# Mutating a nanobody against a Streptomyces nucleotidyltransferase domain

The target is a nucleotidyltransferase domain-containing protein from an unclassified Streptomyces, and the sequence may cover just one domain of it.

Target: MIRNVRIPSWLSSLLREAIFDFLGSTHCVEIFFFGSITRTAADQNGDVDILVIYEEGALKLAHAFCSHLRSLTTHPPLDVIALSRQEERETSFVAIVGAKRFWPPP

Starting nanobody (VHH, 118 residues): QVQLQESGGGLVQAGGSLRLSCAASGTDIRNNVLGWYRQAPGKERELVAGITKDGGTSYADSVKSRFTISRDNAKNTVYLQMNSLKPEDTAVYYCAAIRLTRPPQFYWGQGTQVTVSS

The predicted pose of the binder on its target:
Amino acid sequence: MIRNVRIPSWLSSLLREAIFDFLGSTHCVEIFFFGSITRTAADQNGDVDILVIYEEGALKLAHAFCSHLRSLTTHPPLDVIALSRQEERETSFVAIVGAKRFWPPP
Amino acid sequence: QVQLQESGGGLVQAGGSLRLSCAASGTDIRNNVLGWYRQAPGKERELVAGITKDGGTSYADSVKSRFTISRDNAKNTVYLQMNSLKPEDTAVYYCAAIRLTRPPQFYWGQGTQVTVSS
């Protein structure tokens, strides 16, 4: 069964606008949701957990992008963390937390 | 200063069981994503099992149903119960803790050897 992250359409649109406005045609990040928002029938109260994985050499852009994302909304708050591609390889963090891809789209 | 100390490794016959422990100091495991990884000779380190701060668990396909990750917050310790062990499970097993700060902080133990004889 393919399980898409169930997020409100307004949040999805907000994130896509942020990606377009901030990153333009640059494809140097991947974005995932993790935590309670990724669970069916799960408690979806509280923060939205977002993971940004960035390519080596894009640290400053990724850091600034994460700060931008955190400013987009307070209800729900966006808890954004970033990992380099190498850090993800070393830790398998996407797997350990059951993260679901948002960007690029599957 | 965060330290992770694995214990409970050893030699065991195929079909047997072991329980690995990872005692943490310098951090509260409640504030960490915790994982067990393993590295066999000549292979890359791989995630075996993980547990998130809210208790969600994940497992590698090769160990699913045989291994169980758990934690005891009072003892600040994470465990890996390994049942129905196979020679293919032979590896050095590492405990890891990930603190979701800005930037994230990654902590690794020194590893404990598990050897499964046929």
């Amino acid at each position: 069964m393919i399980r898409n992250v169930r997020i409100p359409s307004w949040l999805s649109s907000l994130l896509r606008e942020a990606i377009f406005d901030f990153l333009g045609s640059t494809h140097c990040v991947e974005i995932f949701f993790f935590g309670s928002i990724t669970r069916t029938a799960a408690d979806q109260n509280g923060d939205v957990d977002i993971l940004v994985i960035y390519e080596e050499g894009a640290l400053k852009l990724a850091h600034a992008f994460c700060s931008h994302l955190r400013s987009l909304t307070t209800h729900p708050p966006l808890d954004v963390i970033a990992l380099s591609r190498q850090e993800e390889r070393e830790t398998s963090f996407v797997a350990i937390v059951g993260a679901k891809r948002f960007w690029p789209p599957p | 200063q965060v330290q992770l100390q694995e214990s409970g490794g050893g030699l065991v016959q195929a079909g047997g069981s072991l329980r690995l422990s990872c005692a943490a100091s310098g951090t509260d495991i409640r504030n960490n994503v915790l994982g067990w990884y393993r590295q066999a000779p000549g292979k890359e380190r791989e995630l075996v099992a993980g547990i998130t701060k809210d208790g969600g668990t994940s497992y590698a396909d090769s160990v699913k149903s045989r291994f169980t990750i758990s934690r005891d917050n009072a003892k600040n310790t994470v465990y890996l119960q390994m049942n129905s062990l196979k020679p293919e499970d032979t590896a050095v097993y590492y405990c890891a803790a990930i603190r979701l700060t800005r930037p994230p902080q990654f902590y690794w133990g020194q590893g404990t050897q598990v050897t499964v004889s046929s």

The target's site combines strand residues Val80 to Leu83, helical residues Arg70, Glu87, Glu90, Thr91, Phe93 and Ala95 to Val97, and loop residues Phe34, Arg39 and Ser92. Numbering is sequential along each chain, with no antibody scheme.

All structures and outcomes here are computed, and none is measured in a lab. Each mutant is made from the running best, initially the starting nanobody, and compared with it. Mutations are always in the nanobody.

## Mutant 1: L34Q, G50I, R102H

Leu34 in CDR1 and Gly50 in CDR2 only graze the target's Ile96. Arg102 in CDR3 rests against the target's Arg70, despite their like charges.

The predicted effect is strongly negative. The model finds no reliable pose, so there are no new contacts to read and no way to separate the three mutations.

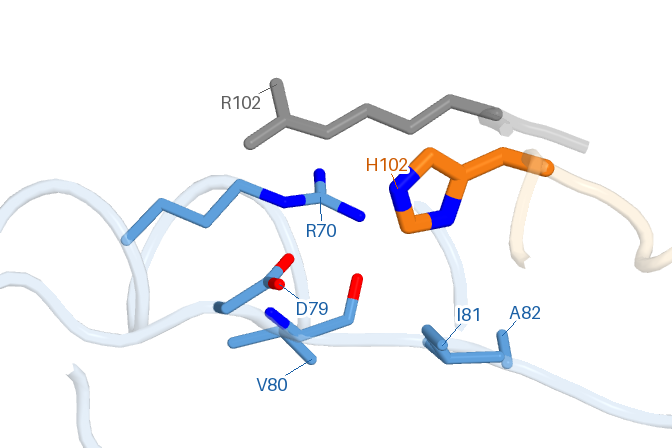
R102H near the target's Arg70 and Asp79 to Ala82, with the old side chain gray, the new one orange and target residues blue. Only one of the repeated predictions is pictured each time, with dashes for its possible hydrogen bonds; the discussion ignores those that don't recur across predictions.

## Mutant 2: G50V

Gly50, which has no side chain, lies at the edge of contact with the target's Ile96.

Predicted binding is much weaker. Val50 does pack against Ile96, and the nanobody's Arg102 gains a salt bridge to target Asp79. However, the nanobody's Asp54 loses its salt bridge to target Arg39, and its Val33 leaves target Val97. The added bulk probably disturbs how the whole nanobody sits.

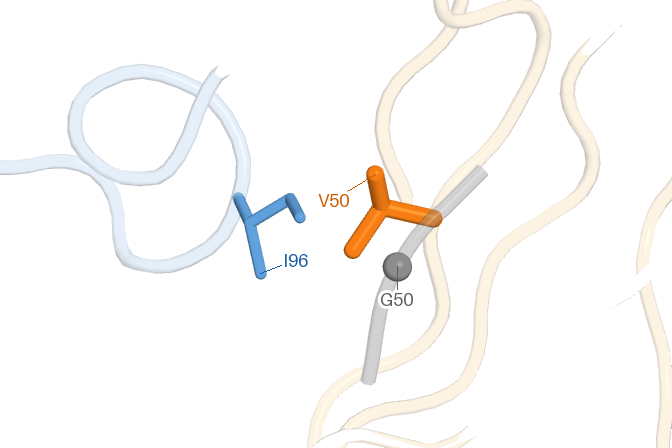
G50V beside the target's Ile96.

## Mutant 3: T52L, R102V, F106E

Thr52 in CDR2 contacts the target's Val97, Arg102 contacts its Arg70, and Phe106 in CDR3 covers its Leu83 and Thr91.

This mutant underperforms badly in silico. Leu52 keeps the Val97 contact, while Val102 only brushes target Arg70 and Val80. Glu106 still meets Thr91 but brings a negative charge near the target's Glu90. That repulsion is a plausible cost, though it is not tested alone.

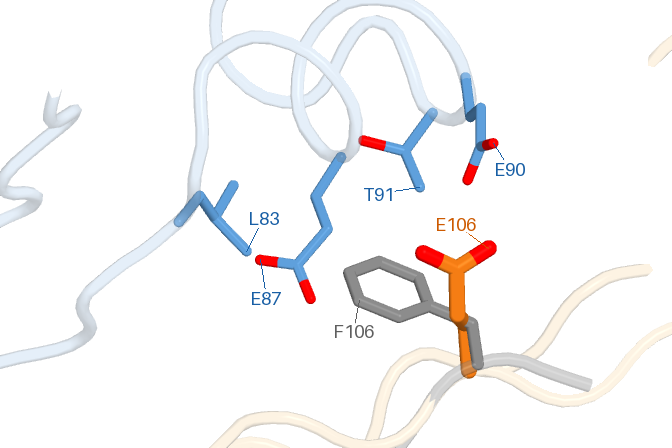
F106E among the target's Leu83, Glu87, Glu90 and Thr91.

## Mutant 4: T52L, S58F, F106Y

Thr52 sits on the target's Val97 and Phe106 on its Leu83 and Thr91. Ser58 in CDR2 hydrogen-bonds to the backbone of target Ile96.

The combination is predicted to destabilize the complex. Leu52 stays on Val97, Phe58 trades the hydrogen bond for packing on target Ala95 and Ile96, and Tyr106 keeps only Thr91. The larger side chains may fit less well, but their individual effects are unknown.

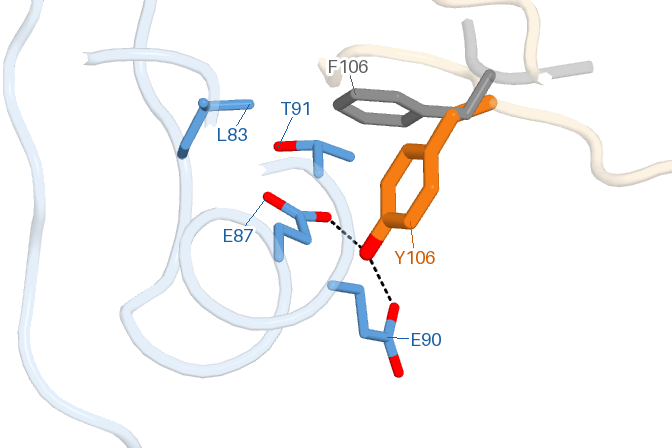
F106Y with the target's Leu83, Glu87, Glu90 and Thr91.

## Mutant 5: T52F, R102Q

These mutations replace Thr52, on the target's Val97, and Arg102, on its Arg70.

By the model, the mutant is less likely to bind. Phe52 reaches target Arg39 as well as Val97, while Gln102 merely skims Arg70 and the target strand. The nanobody's Leu47 also loses target Ser92. Any relief from removing the like charge may be outweighed by lost packing or by the bulk at 52.

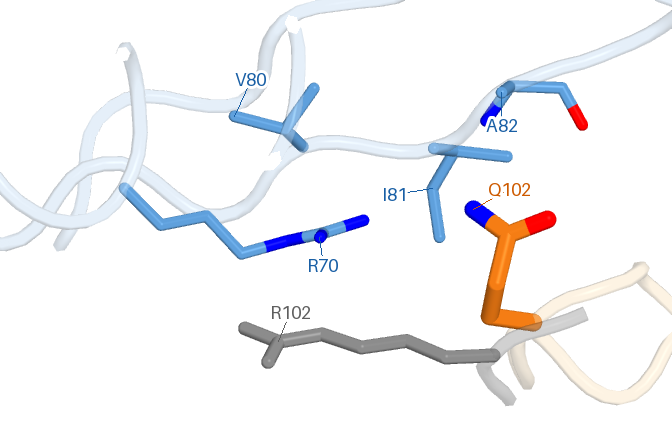
R102Q near the target's Arg70, Val80, Ile81 and Ala82.

## Mutant 6: S58K, F106S

Ser58 bonds to the backbone of the target's Ile96, and Phe106 packs against its Leu83 and Thr91.

The predicted effect is positive, and both mutations enter the running best. Lys58 packs on Ile96, and Ser106 hydrogen-bonds to target Glu87. The nanobody's Val33, Ile98 and Trp108 gain contacts with target Phe93, Thr91 and Glu90, respectively, while its Arg102 and Pro104 lose Arg70 and Leu83. Removing the ring at 106 may let the nanobody settle against the helix, though Lys58 could also contribute.

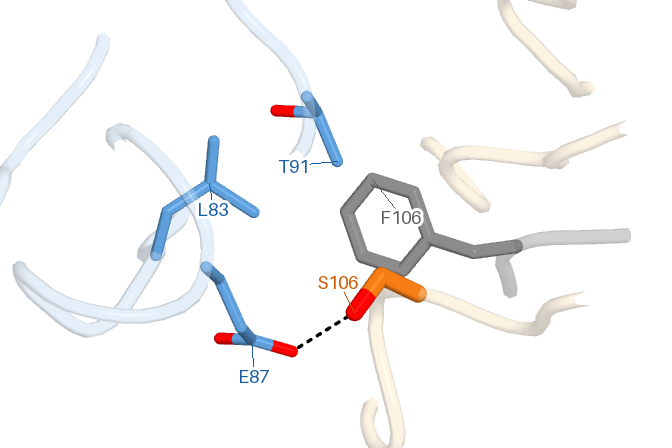
F106S beside the target's Leu83, Glu87 and Thr91.

## Mutant 7: V33A, P103Y, S106V

Val33 in CDR1 nestles against the target's Phe93, Ile96 and Val97. Pro103 in CDR3 hardly reaches target His63, and Ser106 bonds to target Glu87.

Predicted binding is weaker. Tyr103 packs on His63, Val106 packs on target Thr91 without the Glu87 bond, and the nanobody's Arg102 pairs backbones with target Ala82. Ala33, however, retains only faint contact with Phe93 and Ile96. Losing that hydrophobic packing may cost more than the new contacts return.

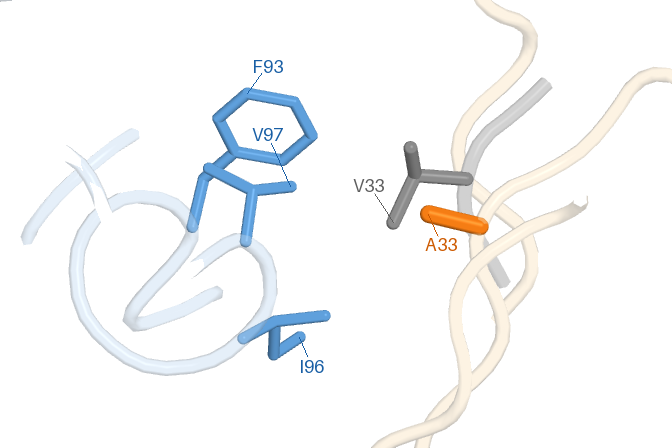
V33A facing the target's Phe93, Ile96 and Val97.

## Mutant 8: I98N

The nanobody's Ile98, in CDR3, packs against the target's Thr91 and Phe93.

This single mutation is predicted to destabilize the complex severely. Asn98 scarcely contacts Thr91 and no longer packs on Phe93. The nanobody's Ser106 and Trp108 also lose target Glu87 and Glu90. A polar amide is probably a poor substitute for a branched hydrocarbon next to an aromatic ring.

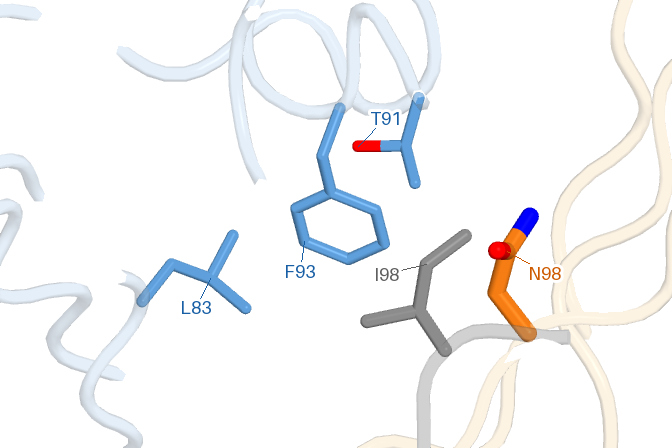
I98N near the target's Leu83, Thr91 and Phe93.

## Mutant 9: T52S, L100I

Thr52 now contacts the target's Ile96 and Val97, and Leu100 in CDR3 lies on its Phe93.

The pair underperforms in silico. Ser52 keeps only Val97, Ile100 adds target Ile81, and the nanobody's Ser106 loses its bond to target Glu87. Both swaps are conservative, but the missing methyl at 52 or the shifted branch at 100 could loosen the fit.

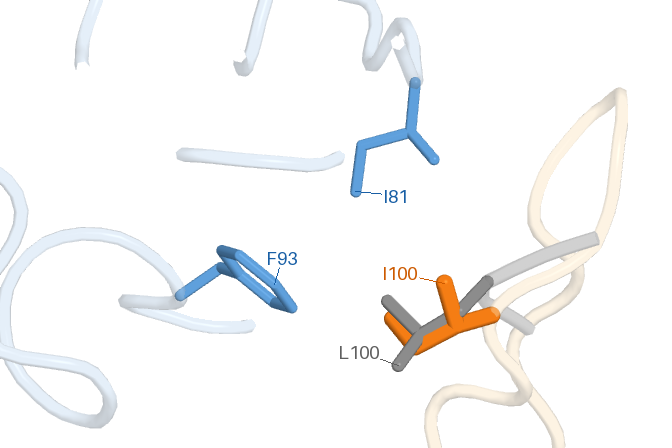
L100I beside the target's Ile81 and Phe93.

## Mutant 10: G50I, T52I, S106T

Gly50 grazes the target's Ile96, Thr52 packs on its Ile96 and Val97, and Ser106 bonds to its Glu87.

The model rates this mutant far less likely to bind, and cannot place it with confidence. Ile50 is the leading suspect, since the smaller valine is already very costly there on its own.

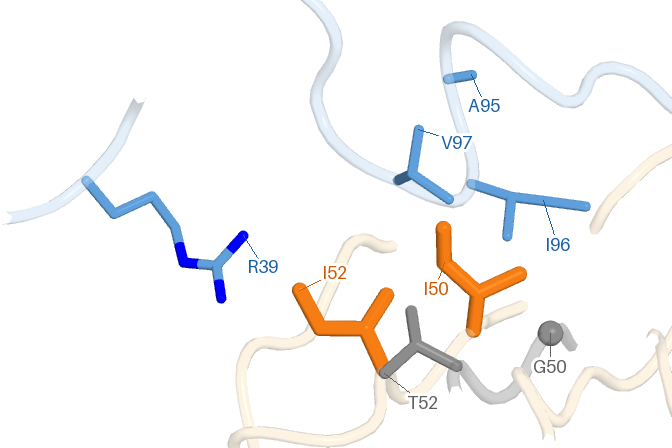
T52I and G50I with the target's Arg39, Ala95, Ile96 and Val97.

## Mutant 11: K58N, Q105Y

Lys58 lies against the target's Ile96, and Gln105 in CDR3 against its Leu83.

Here the predicted effect is negative. Asn58 packs on Ile96 and bonds to its backbone, but Tyr105 finds no lasting contact. The pose shifts: the nanobody's Arg45 bonds to the backbone of target Glu90, while its Ser106 and Trp108 lose Glu87 and Glu90. The new hydrogen bonds apparently do not make up for these losses.

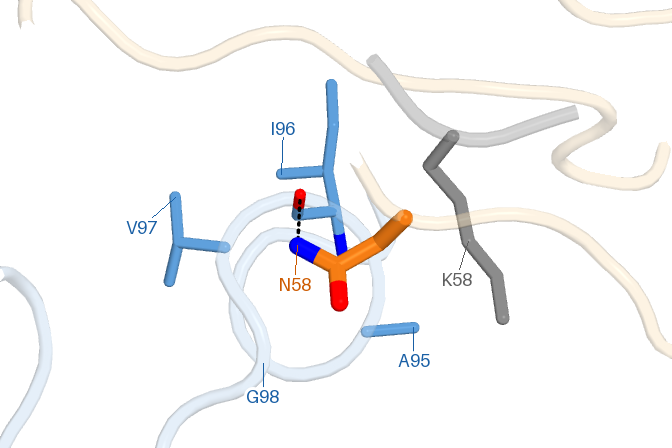
K58N beside the target's Ala95, Ile96, Val97 and Gly98.

## Mutant 12: V33Q

Val33 contacts three hydrophobic target residues, Phe93, Ile96 and Val97.

Predicted binding is far weaker, and no dependable pose emerges. Glutamine is longer and polar, so it probably suits this greasy patch poorly. Together with the alanine in mutant 7, this suggests that both size and hydrophobicity matter at 33.

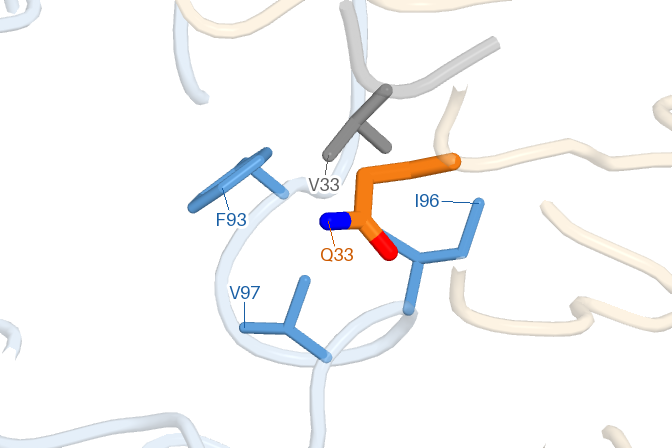
V33Q with the target's Phe93, Ile96 and Val97.

## Mutant 13: P104V

In the running best, Pro104 of CDR3 has no consistent contact with the target.

The mutation is predicted to stabilize the complex and is carried forward. Val104 packs on the target's Ile81 and Leu83. The nanobody's Arg102 returns to target Arg70, although its Val33 loses Val97. Valine's branched side chain likely suits the hydrophobic strand, and removing proline's backbone constraint may help the loop reach it.

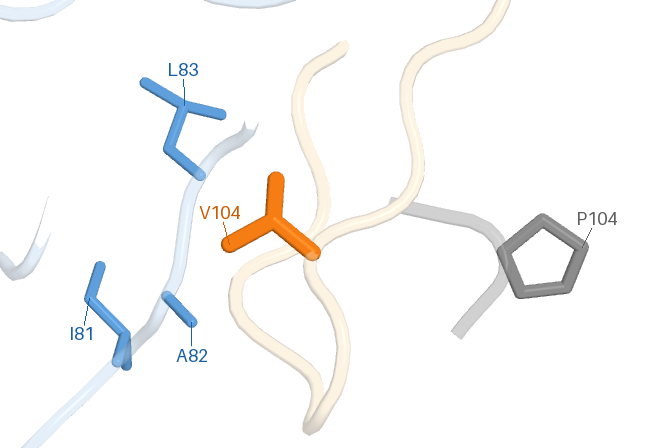
P104V by the target's Ile81, Ala82 and Leu83, with the old binder overlaid on the new pose.

## Mutant 14: G50S

Gly50 still makes only marginal contact with the target's Ile96.

The mutant underperforms by a wide margin in silico, with no trustworthy pose. Even a small polar side chain fares poorly, as hydrophobic valine does. The position may have no spare room, or may need a backbone shape that favors glycine.

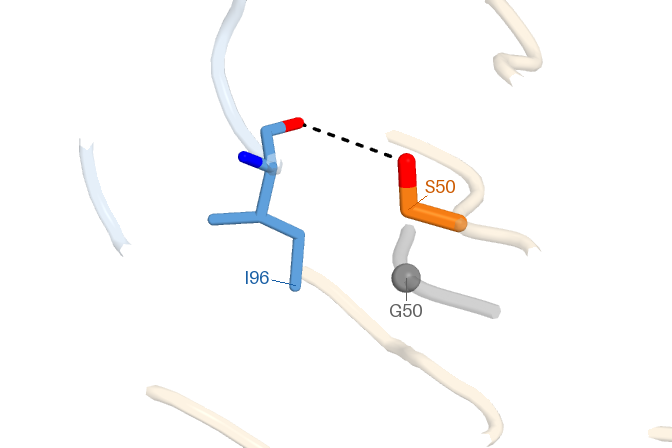
G50S next to the target's Ile96.

## Mutant 15: N32D, L100Q, S106I

Asn32 in CDR1 has no steady partner, and Leu100 packs on the target's Phe93. Ser106 by now only brushes target Thr91.

Predicted binding is stronger, and all three mutations join the running best. Asp32 also lacks a steady contact, Gln100 spans target Ile81 and Phe93, and Ile106 packs on target Glu87 and Thr91. Isoleucine may fill space that serine leaves empty, without phenylalanine's bulk, but no mutation is isolated here.

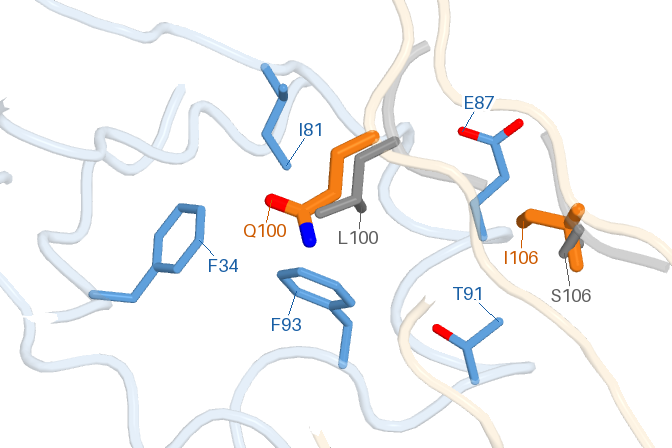
L100Q and S106I among the target's Phe34, Ile81, Glu87, Thr91 and Phe93.

## Mutant 16: K53P, T101G

Lys53 in CDR2 makes no regular target contact, and Thr101 in CDR3 just grazes the target's Ile81.

The predicted effect is neutral, so the running best stays. Pro53 and Gly101 are just as peripheral as the residues they replace, which probably explains the tolerance.

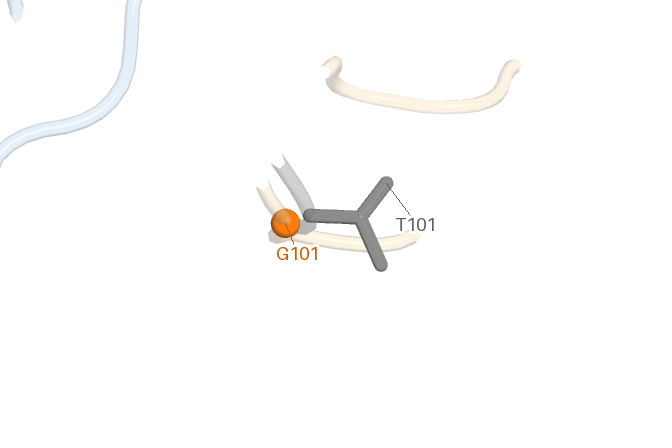
T101G, with no target residue close enough to be drawn.

## Mutant 17: K58A, Q100L, I106V

Lys58 packs on the target's Ala95 and Ile96, Gln100 on its Ile81 and Phe93, and Ile106 on its Glu87 and Thr91.

Predicted binding is essentially unchanged, and the mutations are not kept. Ala58 retains Ile96, Leu100 retains both partners, and Val106 retains Thr91, while the nanobody's Val104 loses target Ile81. Unless opposing effects cancel, neither the charge at 58 nor the amide at 100 seems essential.

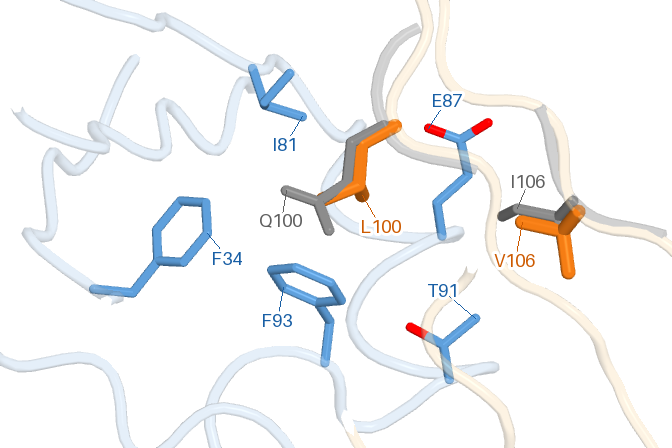
Q100L and I106V among the target's Phe34, Ile81, Glu87, Thr91 and Phe93.

## What this target wants from a binder

The overall best is mutant 15, which differs from the start by N32D, S58K, L100Q, P104V and F106I. It far outperforms the starting nanobody in silico, and its interface is predicted with confidence.

Final sequence: QVQLQESGGGLVQAGGSLRLSCAASGTDIRNDVLGWYRQAPGKERELVAGITKDGGTKYADSVKSRFTISRDNAKNTVYLQMNSLKPEDTAVYYCAAIRQTRPVQIYWGQGTQVTVSS

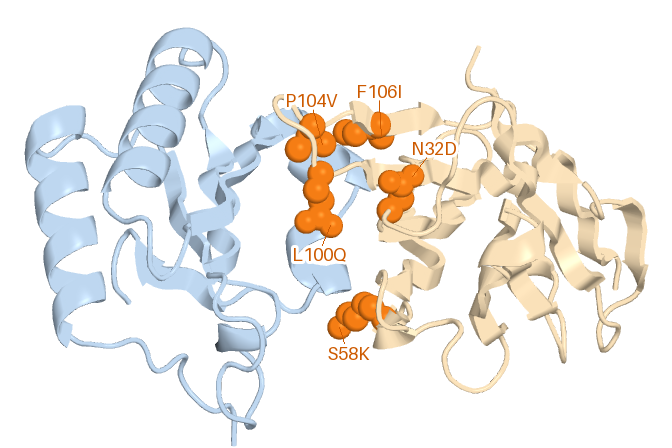
The final complex, with the target pale blue, the binder pale orange and side chains that differ from the start as orange spheres.

The predictions favor compact hydrophobic side chains around the target's Phe93: the nanobody's Val33 against Phe93 and Ile96, and its Ile98 against Thr91 and Phe93. They also favor valine over proline at 104, facing target Ile81 and Leu83, and glycine at 50. These four preferences rest on single mutations.

The nanobody's framework contributes throughout the final interface too. Tyr37 bonds to the backbone of target Thr91, Leu47 packs on target Ser92 and Ile96, and Trp108 on target Glu90. None of these three is mutated.

Evidence from combined mutations is softer. It favors a medium-sized aliphatic residue at nanobody position 106, against target Thr91, and allows glutamine or leucine at 100 and lysine or alanine at 58. Every mutant replacing the nanobody's Thr52 or Arg102 underperforms in silico, so both seem worth keeping, even with Arg102 beside a like charge. Positions 53 and 101 appear tolerant.

The predictions argue against adding a side chain at 50, against polar amides at 33 or 98, and, more tentatively, against a negative charge at 106 near the target's Glu90.